User: The target is a MADF domain-containing protein from Spiruromorpha, possibly just one domain of it, and the site is mostly helical. The binder is a nanobody, numbered sequentially along its chain.

Target: MAVRNTYTERDERLMWEHVFERLQIGDEAAYKPKGLKLWEDFEATGRTNKTASSLATHFRKAMYDHIEEAKLSMEQQLYIANQLSLPLSKRQQKT

Starting binder: QVQLQESGGGLVQAGGSLRLSCAAAGRTSSILSMGWFRQAPGKEREFVGTMFWSSGSTYYADSVKGRFIISRDNAKNTVYLQMNSLKPEDTAVYYCAASLVEGTGGRPKTYWGQGTQVTVSS

Here is the predicted structure of the unmutated complex.
Amino acid sequence: MAVRNTYTERDERLMWEHVFERLQIGDEAAYKPKGLKLWEDFEATGRTNKTASSLATHFRKAMYDHIEEAKLSMEQQLYIANQLSLPLSKRQQKT
Amino acid sequence: QVQLQESGGGLVQAGGSLRLSCAAAGRTSSILSMGWFRQAPGKEREFVGTMFWSSGSTYYADSVKGRFIISRDNAKNTVYLQMNSLKPEDTAVYYCAASLVEGTGGRPKTYWGQGTQVTVSS
Repeated sequence: MAVRNTYTERDERLMWEHVFERLQIGDEAAYKPKGLKLWEDFEATGRTNKTASSLATHFRKAMYDHIEEAKLSMEQQLYIANQLSLPLSKRQQKT
Repeated sequence: QVQLQESGGGLVQAGGSLRLSCAAAGRTSSILSMGWFRQAPGKEREFVGTMFWSSGSTYYADSVKGRFIISRDNAKNTVYLQMNSLKPEDTAVYYCAASLVEGTGGRPKTYWGQGTQVTVSS
């Protein structure tokens, strides 16, 4: 039986914080956040027990299009969305 | 172009405090954020914290929250890092960084200072 890869709110917060931090440093991998390299770097930090492949898949499928649900401040969300040209909700555009 | 100059590094005992400064010169009107990174020997450069320039809001790595405080002097285009309750693991070269909008496409470009050494002895 395949083990399901369960992601918590803490896991997702740390992943979004990683994106924010790497964009601040100008890391080219952060501009391709659905790719593997960014998440290999995150796995290497030891802050997670998830593999880079699992992280990249989860980010792409569950997180990339839902920046408004990230457990970050609105300003951090807008910063990331602007840097990565992500879609914004109407609520985010109004605040 | 913007030029960044850090100052204030040095040797300090564990539990002590130190304040770093970073002054920006040049085309500072396009600054989006200014912040701090650090690099210990044999490690990758690590995010410490940043201030968004328009709002003054600050954001910190978990490892320094509650101990480090970023502030600014807008008139001098200077950002500060107040480091309190220092630990030996805070030992690193600290870099000031500024993110500016330049060039085609509007992607921000990061400019770096030359770094200042902070050493925390046990």

How are replacements judged?

Advisor: All structures and binding outcomes here are computed, not measured. Each variant is compared with the reference, the best design so far.

User: In CDR2, Y59 packs against target F20, S73 and Q76 and hydrogen-bonds to S73 and E75. Does Y59F tend to improve or spoil binding?

Advisor: Neither, by prediction, so the reference stands. Phenylalanine keeps only the Q76 packing, suggesting that the hydroxyl's bonds add little.

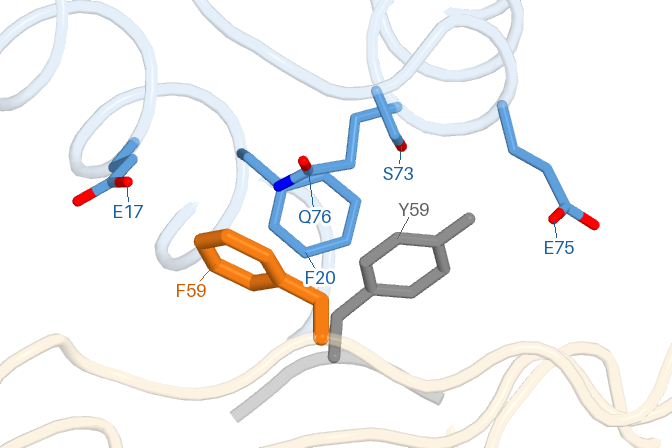
Y59F beside target F20, S73, E75 and Q76, with the old side chain gray, the new one orange and target residues blue. Only one of the repeated predictions is pictured each time, with dashes for its possible hydrogen bonds; the text follows the consensus of the predictions, so the two can differ.

User: V101 in CDR3 has no steady target contact. Is V101Y likely to reinforce the interaction?

Advisor: Yes, it is predicted to, and this variant becomes the reference. Tyrosine hydrogen-bonds to target Q83, probably because it offers reach and a polar tip that valine lacks.

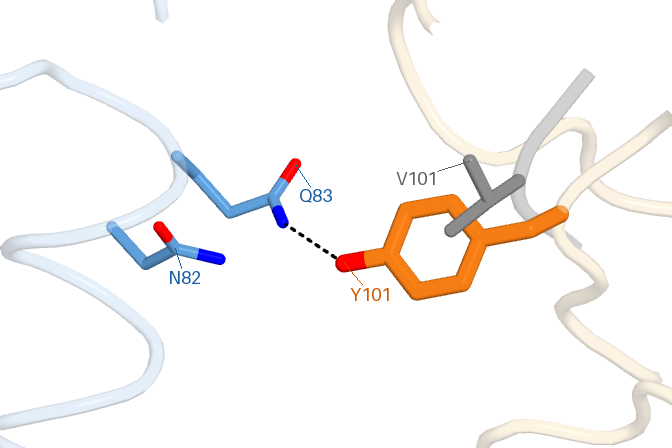
V101Y with target N82 and Q83.

User: Nearby S99 also lacks a steady contact. Does S99Q compromise recognition?

Advisor: No, predicted recognition improves, and Q99 joins Y101 in the reference. Glutamine hydrogen-bonds to target Y79 and the backbone of L23 and Q24, and packs against Q24, while binder T110 gains packing on I25. The longer amide apparently bridges two target helices.

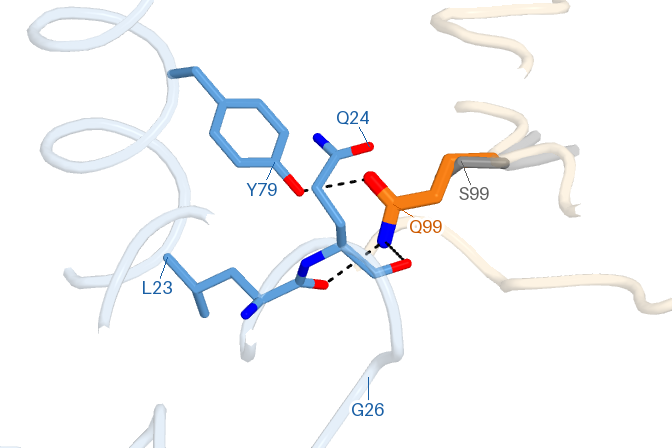
S99Q with target L23, Q24, G26 and Y79.

User: R107 in CDR3 forms a salt bridge with target E28 and lies against Y31. How would binding shift with R107A?

Advisor: It is predicted to weaken sharply. Alanine only grazes target Q83, and binder T110 loses a hydrogen bond to the Q24 backbone. Arginine probably anchors the loop, so it stays.

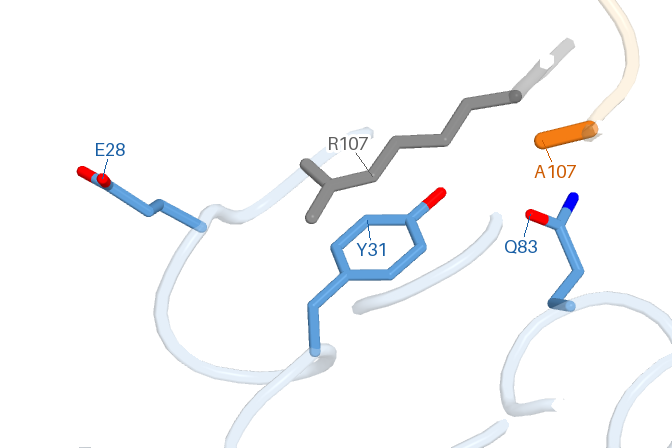
R107A with target E28, Y31 and Q83.

User: S55 in CDR2 hydrogen-bonds to target E75. Does S55D help or hurt?

Advisor: It hurts predicted binding and is dropped. Aspartate puts a negative charge beside E75, and binder Y59 loses its contacts with that glutamate. Repulsion is the likely cause.

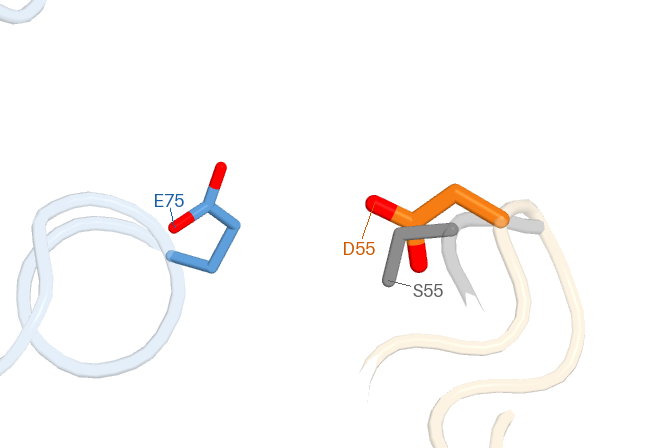
S55D with target E75.

User: Y59 still touches target F20, S73, E75 and Q76. Would Y59H reinforce the interaction?

Advisor: No, it is likely left as is, and tyrosine stays. Histidine packs against and hydrogen-bonds to Q76. All three rings tried here touch Q76, which may be enough.

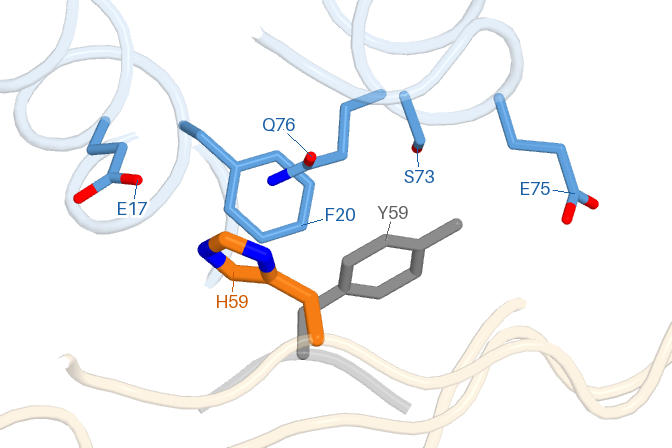
Y59H with target E17, F20, S73, E75 and Q76.

User: S33 in CDR1 only brushes target Q24. Is recognition compromised by S33I?

Advisor: No, it is expected to improve, and the reference now carries I33, Q99 and Y101. Isoleucine packs against target F20 and Q24, plausibly filling space that serine leaves open, although binder T50 loses its F20 contact.

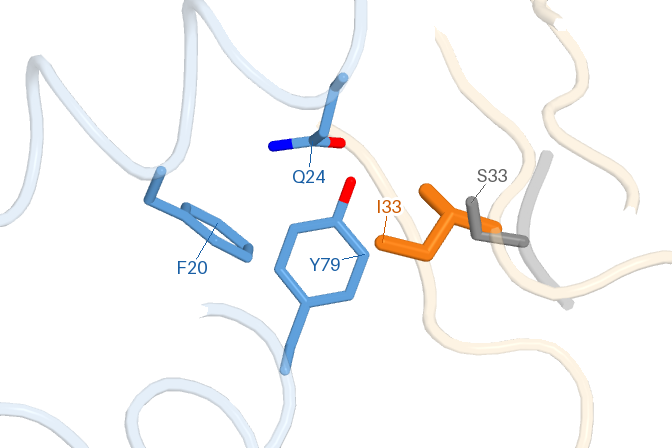
S33I with target F20, Q24 and Y79.

User: F52 in CDR2 sits against target F20, E75, Q76 and Y79. How would F52N shift binding?

Advisor: It would likely weaken, so F52 stays. Asparagine makes only slight contact with E75. A small polar side chain seems a poor substitute for a ring among the target's aromatics.

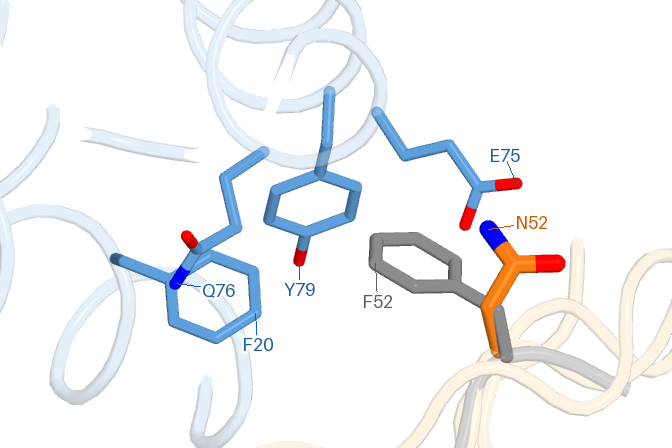
F52N with target F20, E75, Q76 and Y79.

User: Does R107L, replacing the arginine that meets target E28 and Y31, improve or spoil binding?

Advisor: It spoils predicted binding badly, and no reliable bound arrangement emerges. Hydrophobic bulk apparently cannot stand in for arginine's charge and reach.

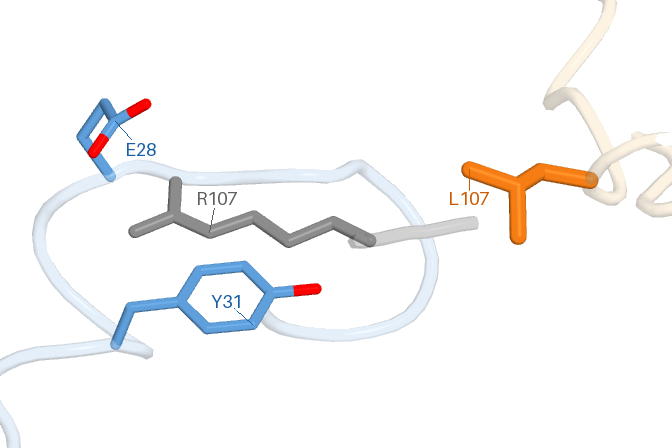
R107L laid onto the earlier design's pose, with target E28 and Y31.

User: Q99 bonds to target Y79 and the L23 and Q24 backbone. Is Q99L likely to reinforce the interaction?

Advisor: No, it likely undermines it, so glutamine remains. Leucine still packs against Q24 but makes no hydrogen bonds, and binder T110 loses its I25 packing. Filling the space appears insufficient.

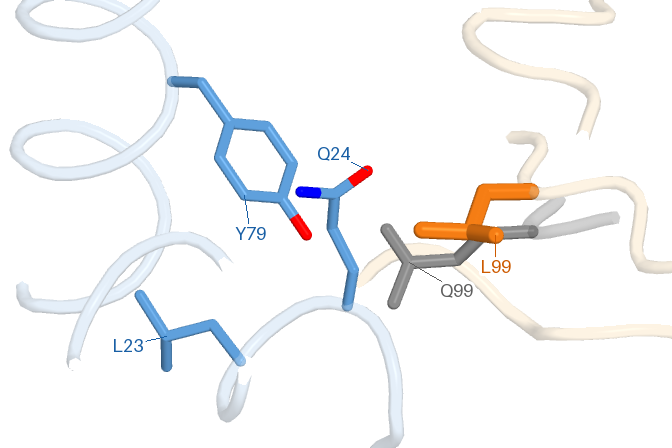
Q99L with target L23, Q24 and Y79.

User: Does F52T, removing the ring beside target F20, E75, Q76 and Y79, compromise recognition?

Advisor: Yes, predicted recognition suffers. Threonine touches and hydrogen-bonds to E75 alone, and binder L32 loses its packing on Y79. The new bond apparently cannot repay the lost packing.

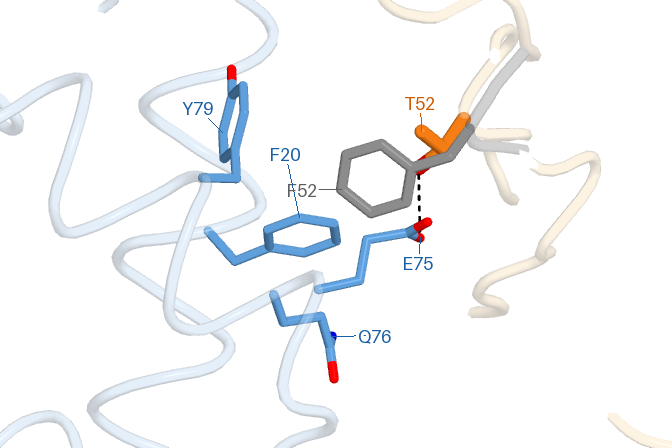
F52T with target F20, E75, Q76 and Y79.

User: S54 in CDR2 just skims target E75. How would binding respond to S54N?

Advisor: It would probably not shift, and serine stays. Asparagine finds no lasting contact, which suggests a position at the interface's edge.

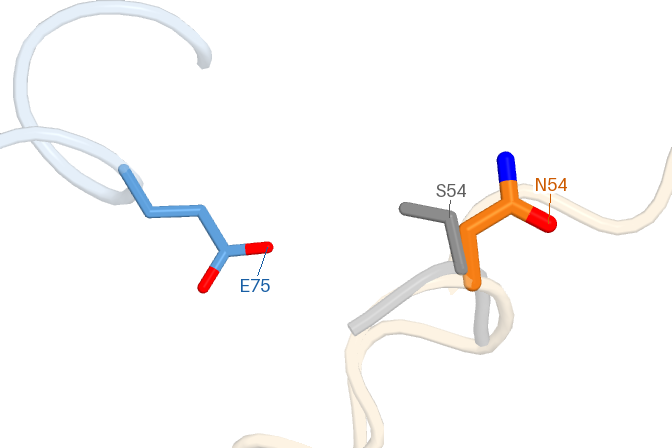
S54N with target E75.

User: T50 in CDR2 packs against and hydrogen-bonds to target Q24. Is T50Y better or worse for binding?

Advisor: Far worse, by prediction. Tyrosine touches F20, Q24 and Q76 and bonds to Q76, but the Q24 bond disappears. Binder Y59 also loses target F20, and binder Y101 loses the bond it now makes to N82. The large ring may push the surfaces out of register.

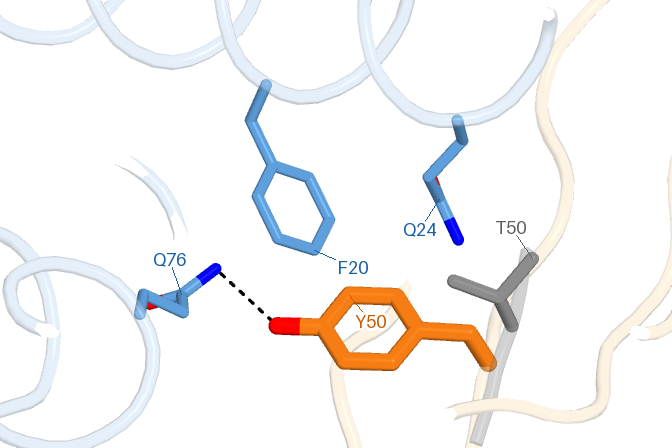
T50Y with target F20, Q24 and Q76.

User: With I33 present, R107 still engages target E28 and Y31. Would R107A reinforce the interaction in this setting?

Advisor: No, it is again predicted to undermine it severely, this time with no dependable model of the complex. The gain at binder position 33 apparently cannot cover for the arginine.

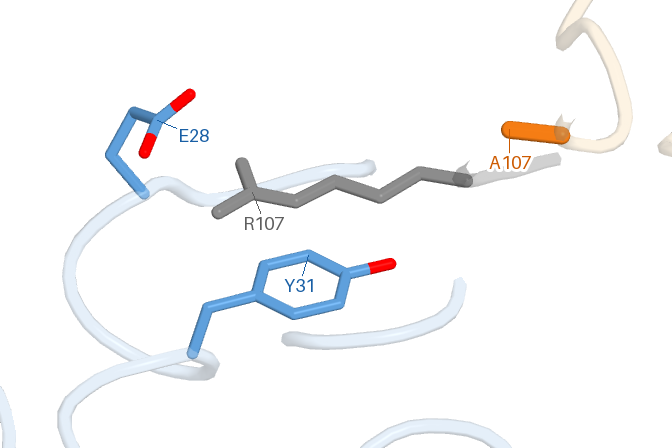
R107A laid onto the earlier design's pose, with target E28 and Y31.

User: I33 rests against target F20 and Q24. Does I33W compromise recognition?

Advisor: No, predicted recognition is about the same, so isoleucine stays. Tryptophan keeps Q24 but not F20. Elsewhere, binder S57 loses its bond to target E75 while binder E44 gains a salt bridge with R22, so small changes may cancel.

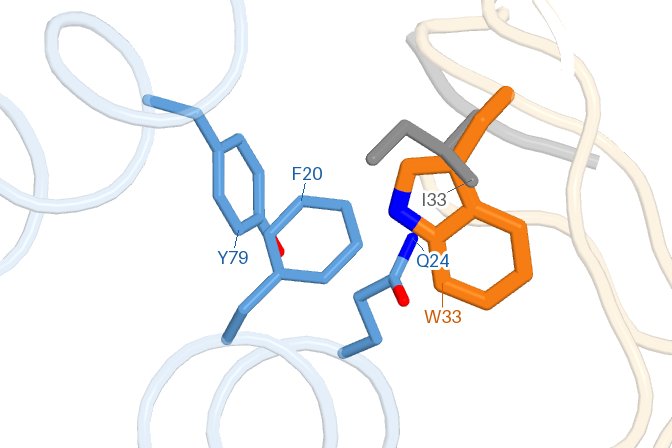
I33W with target F20, Q24 and Y79.

User: How would binding shift with F52L, given phenylalanine's contacts with target F20, E75, Q76 and Y79?

Advisor: It would likely weaken. Leucine packs only against E75, so hydrophobicity without the broad, flat ring seems inadequate.

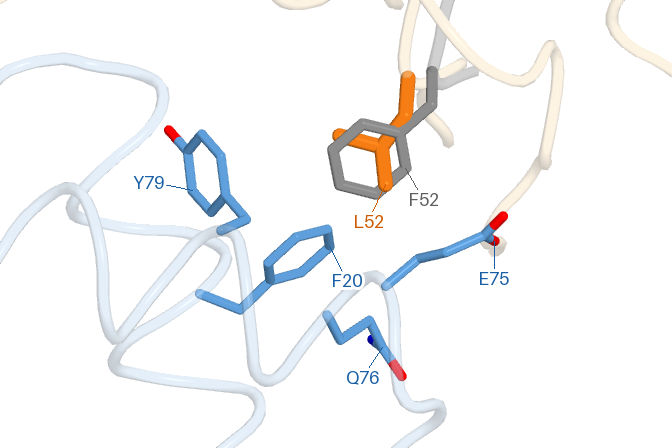
F52L with target F20, E75, Q76 and Y79.

User: F52Y adds a hydroxyl to the ring making those same contacts. Does it improve or spoil binding?

Advisor: It is predicted to spoil it greatly, leaving no trustworthy bound structure. There may be no room for the hydroxyl, but there are no contacts to confirm that.

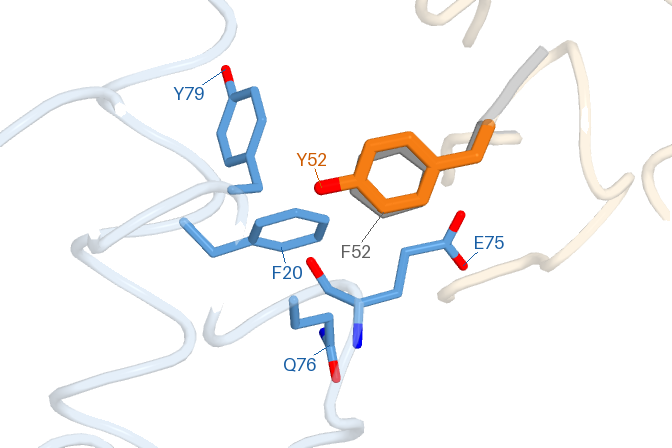
F52Y laid onto the earlier design's pose, with target F20, E75, Q76 and Y79.

User: Is Q99D, replacing the amide that bonds to target L23, Q24 and Y79, likely to reinforce the interaction?

Advisor: No, the predicted loss is large, and the binder cannot be placed with confidence. Aspartate is shorter, charged and unable to donate hydrogen bonds, probably a poor match for backbone carbonyls.

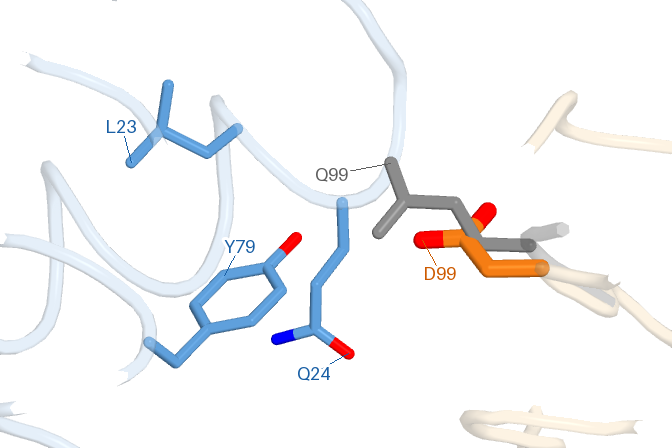
Q99D laid onto the earlier design's pose, with target L23, Q24 and Y79.

User: Does Q99A, at that same contact with target L23, Q24 and Y79, compromise recognition?

Advisor: Yes, severely in the prediction. Alanine holds no steady contact, and binder T110 loses both target Q24 and I25. New salt bridges from the framework do not compensate. Glutamine probably also steadies its CDR3 neighbors.

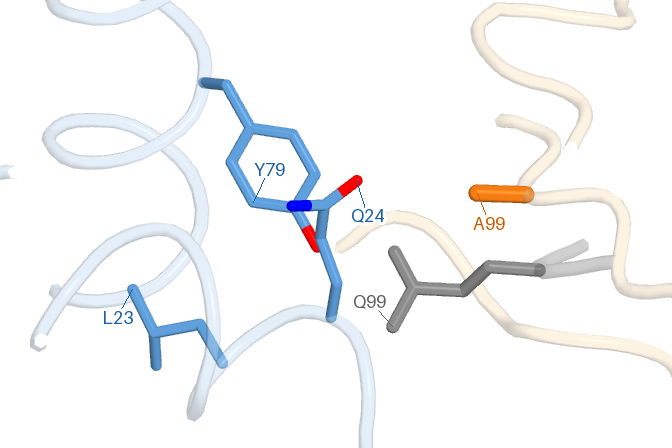
Q99A with target L23, Q24 and Y79.

User: Which design is best overall?

Advisor: S33I+S99Q+V101Y, which is predicted to bind far better than the start, with a confidently modelled interface.

Its sequence: QVQLQESGGGLVQAGGSLRLSCAAAGRTSSILIMGWFRQAPGKEREFVGTMFWSSGSTYYADSVKGRFIISRDNAKNTVYLQMNSLKPEDTAVYYCAAQLYEGTGGRPKTYWGQGTQVTVSS

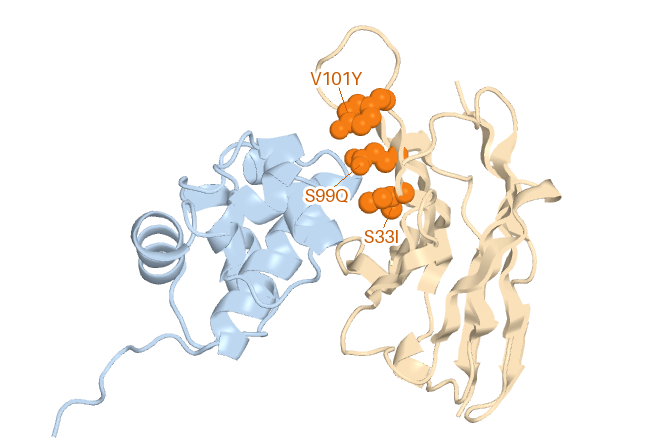
The final complex, with the target pale blue, the binder pale orange and side chains that differ from the start as orange spheres.

User: What does this target want from a binder?

Advisor: The predictions favor three anchors: arginine at 107 for target E28 and Y31, phenylalanine at 52 among target F20, E75, Q76 and Y79, and glutamine at 99 to bridge target Y79 and the L23 and Q24 backbone. Every replacement tried for those three weakens predicted binding.

Around them, the models favor a sizeable hydrophobic side chain at 33 against target Q24, tyrosine at 101 reaching target N82 or Q83, compact threonine at 50 and neutral serine at 55. Binder F37, F47 and W112 supply framework packing on target E21 and I25, though they are untested. Positions 54 and 59 tolerate the replacements tried.

The predictions argue against a negative charge beside target E75 or at binder position 99, tyrosine at 50 or 52, and giving up an anchor's charge, ring or hydrogen bonds for plain hydrophobic bulk.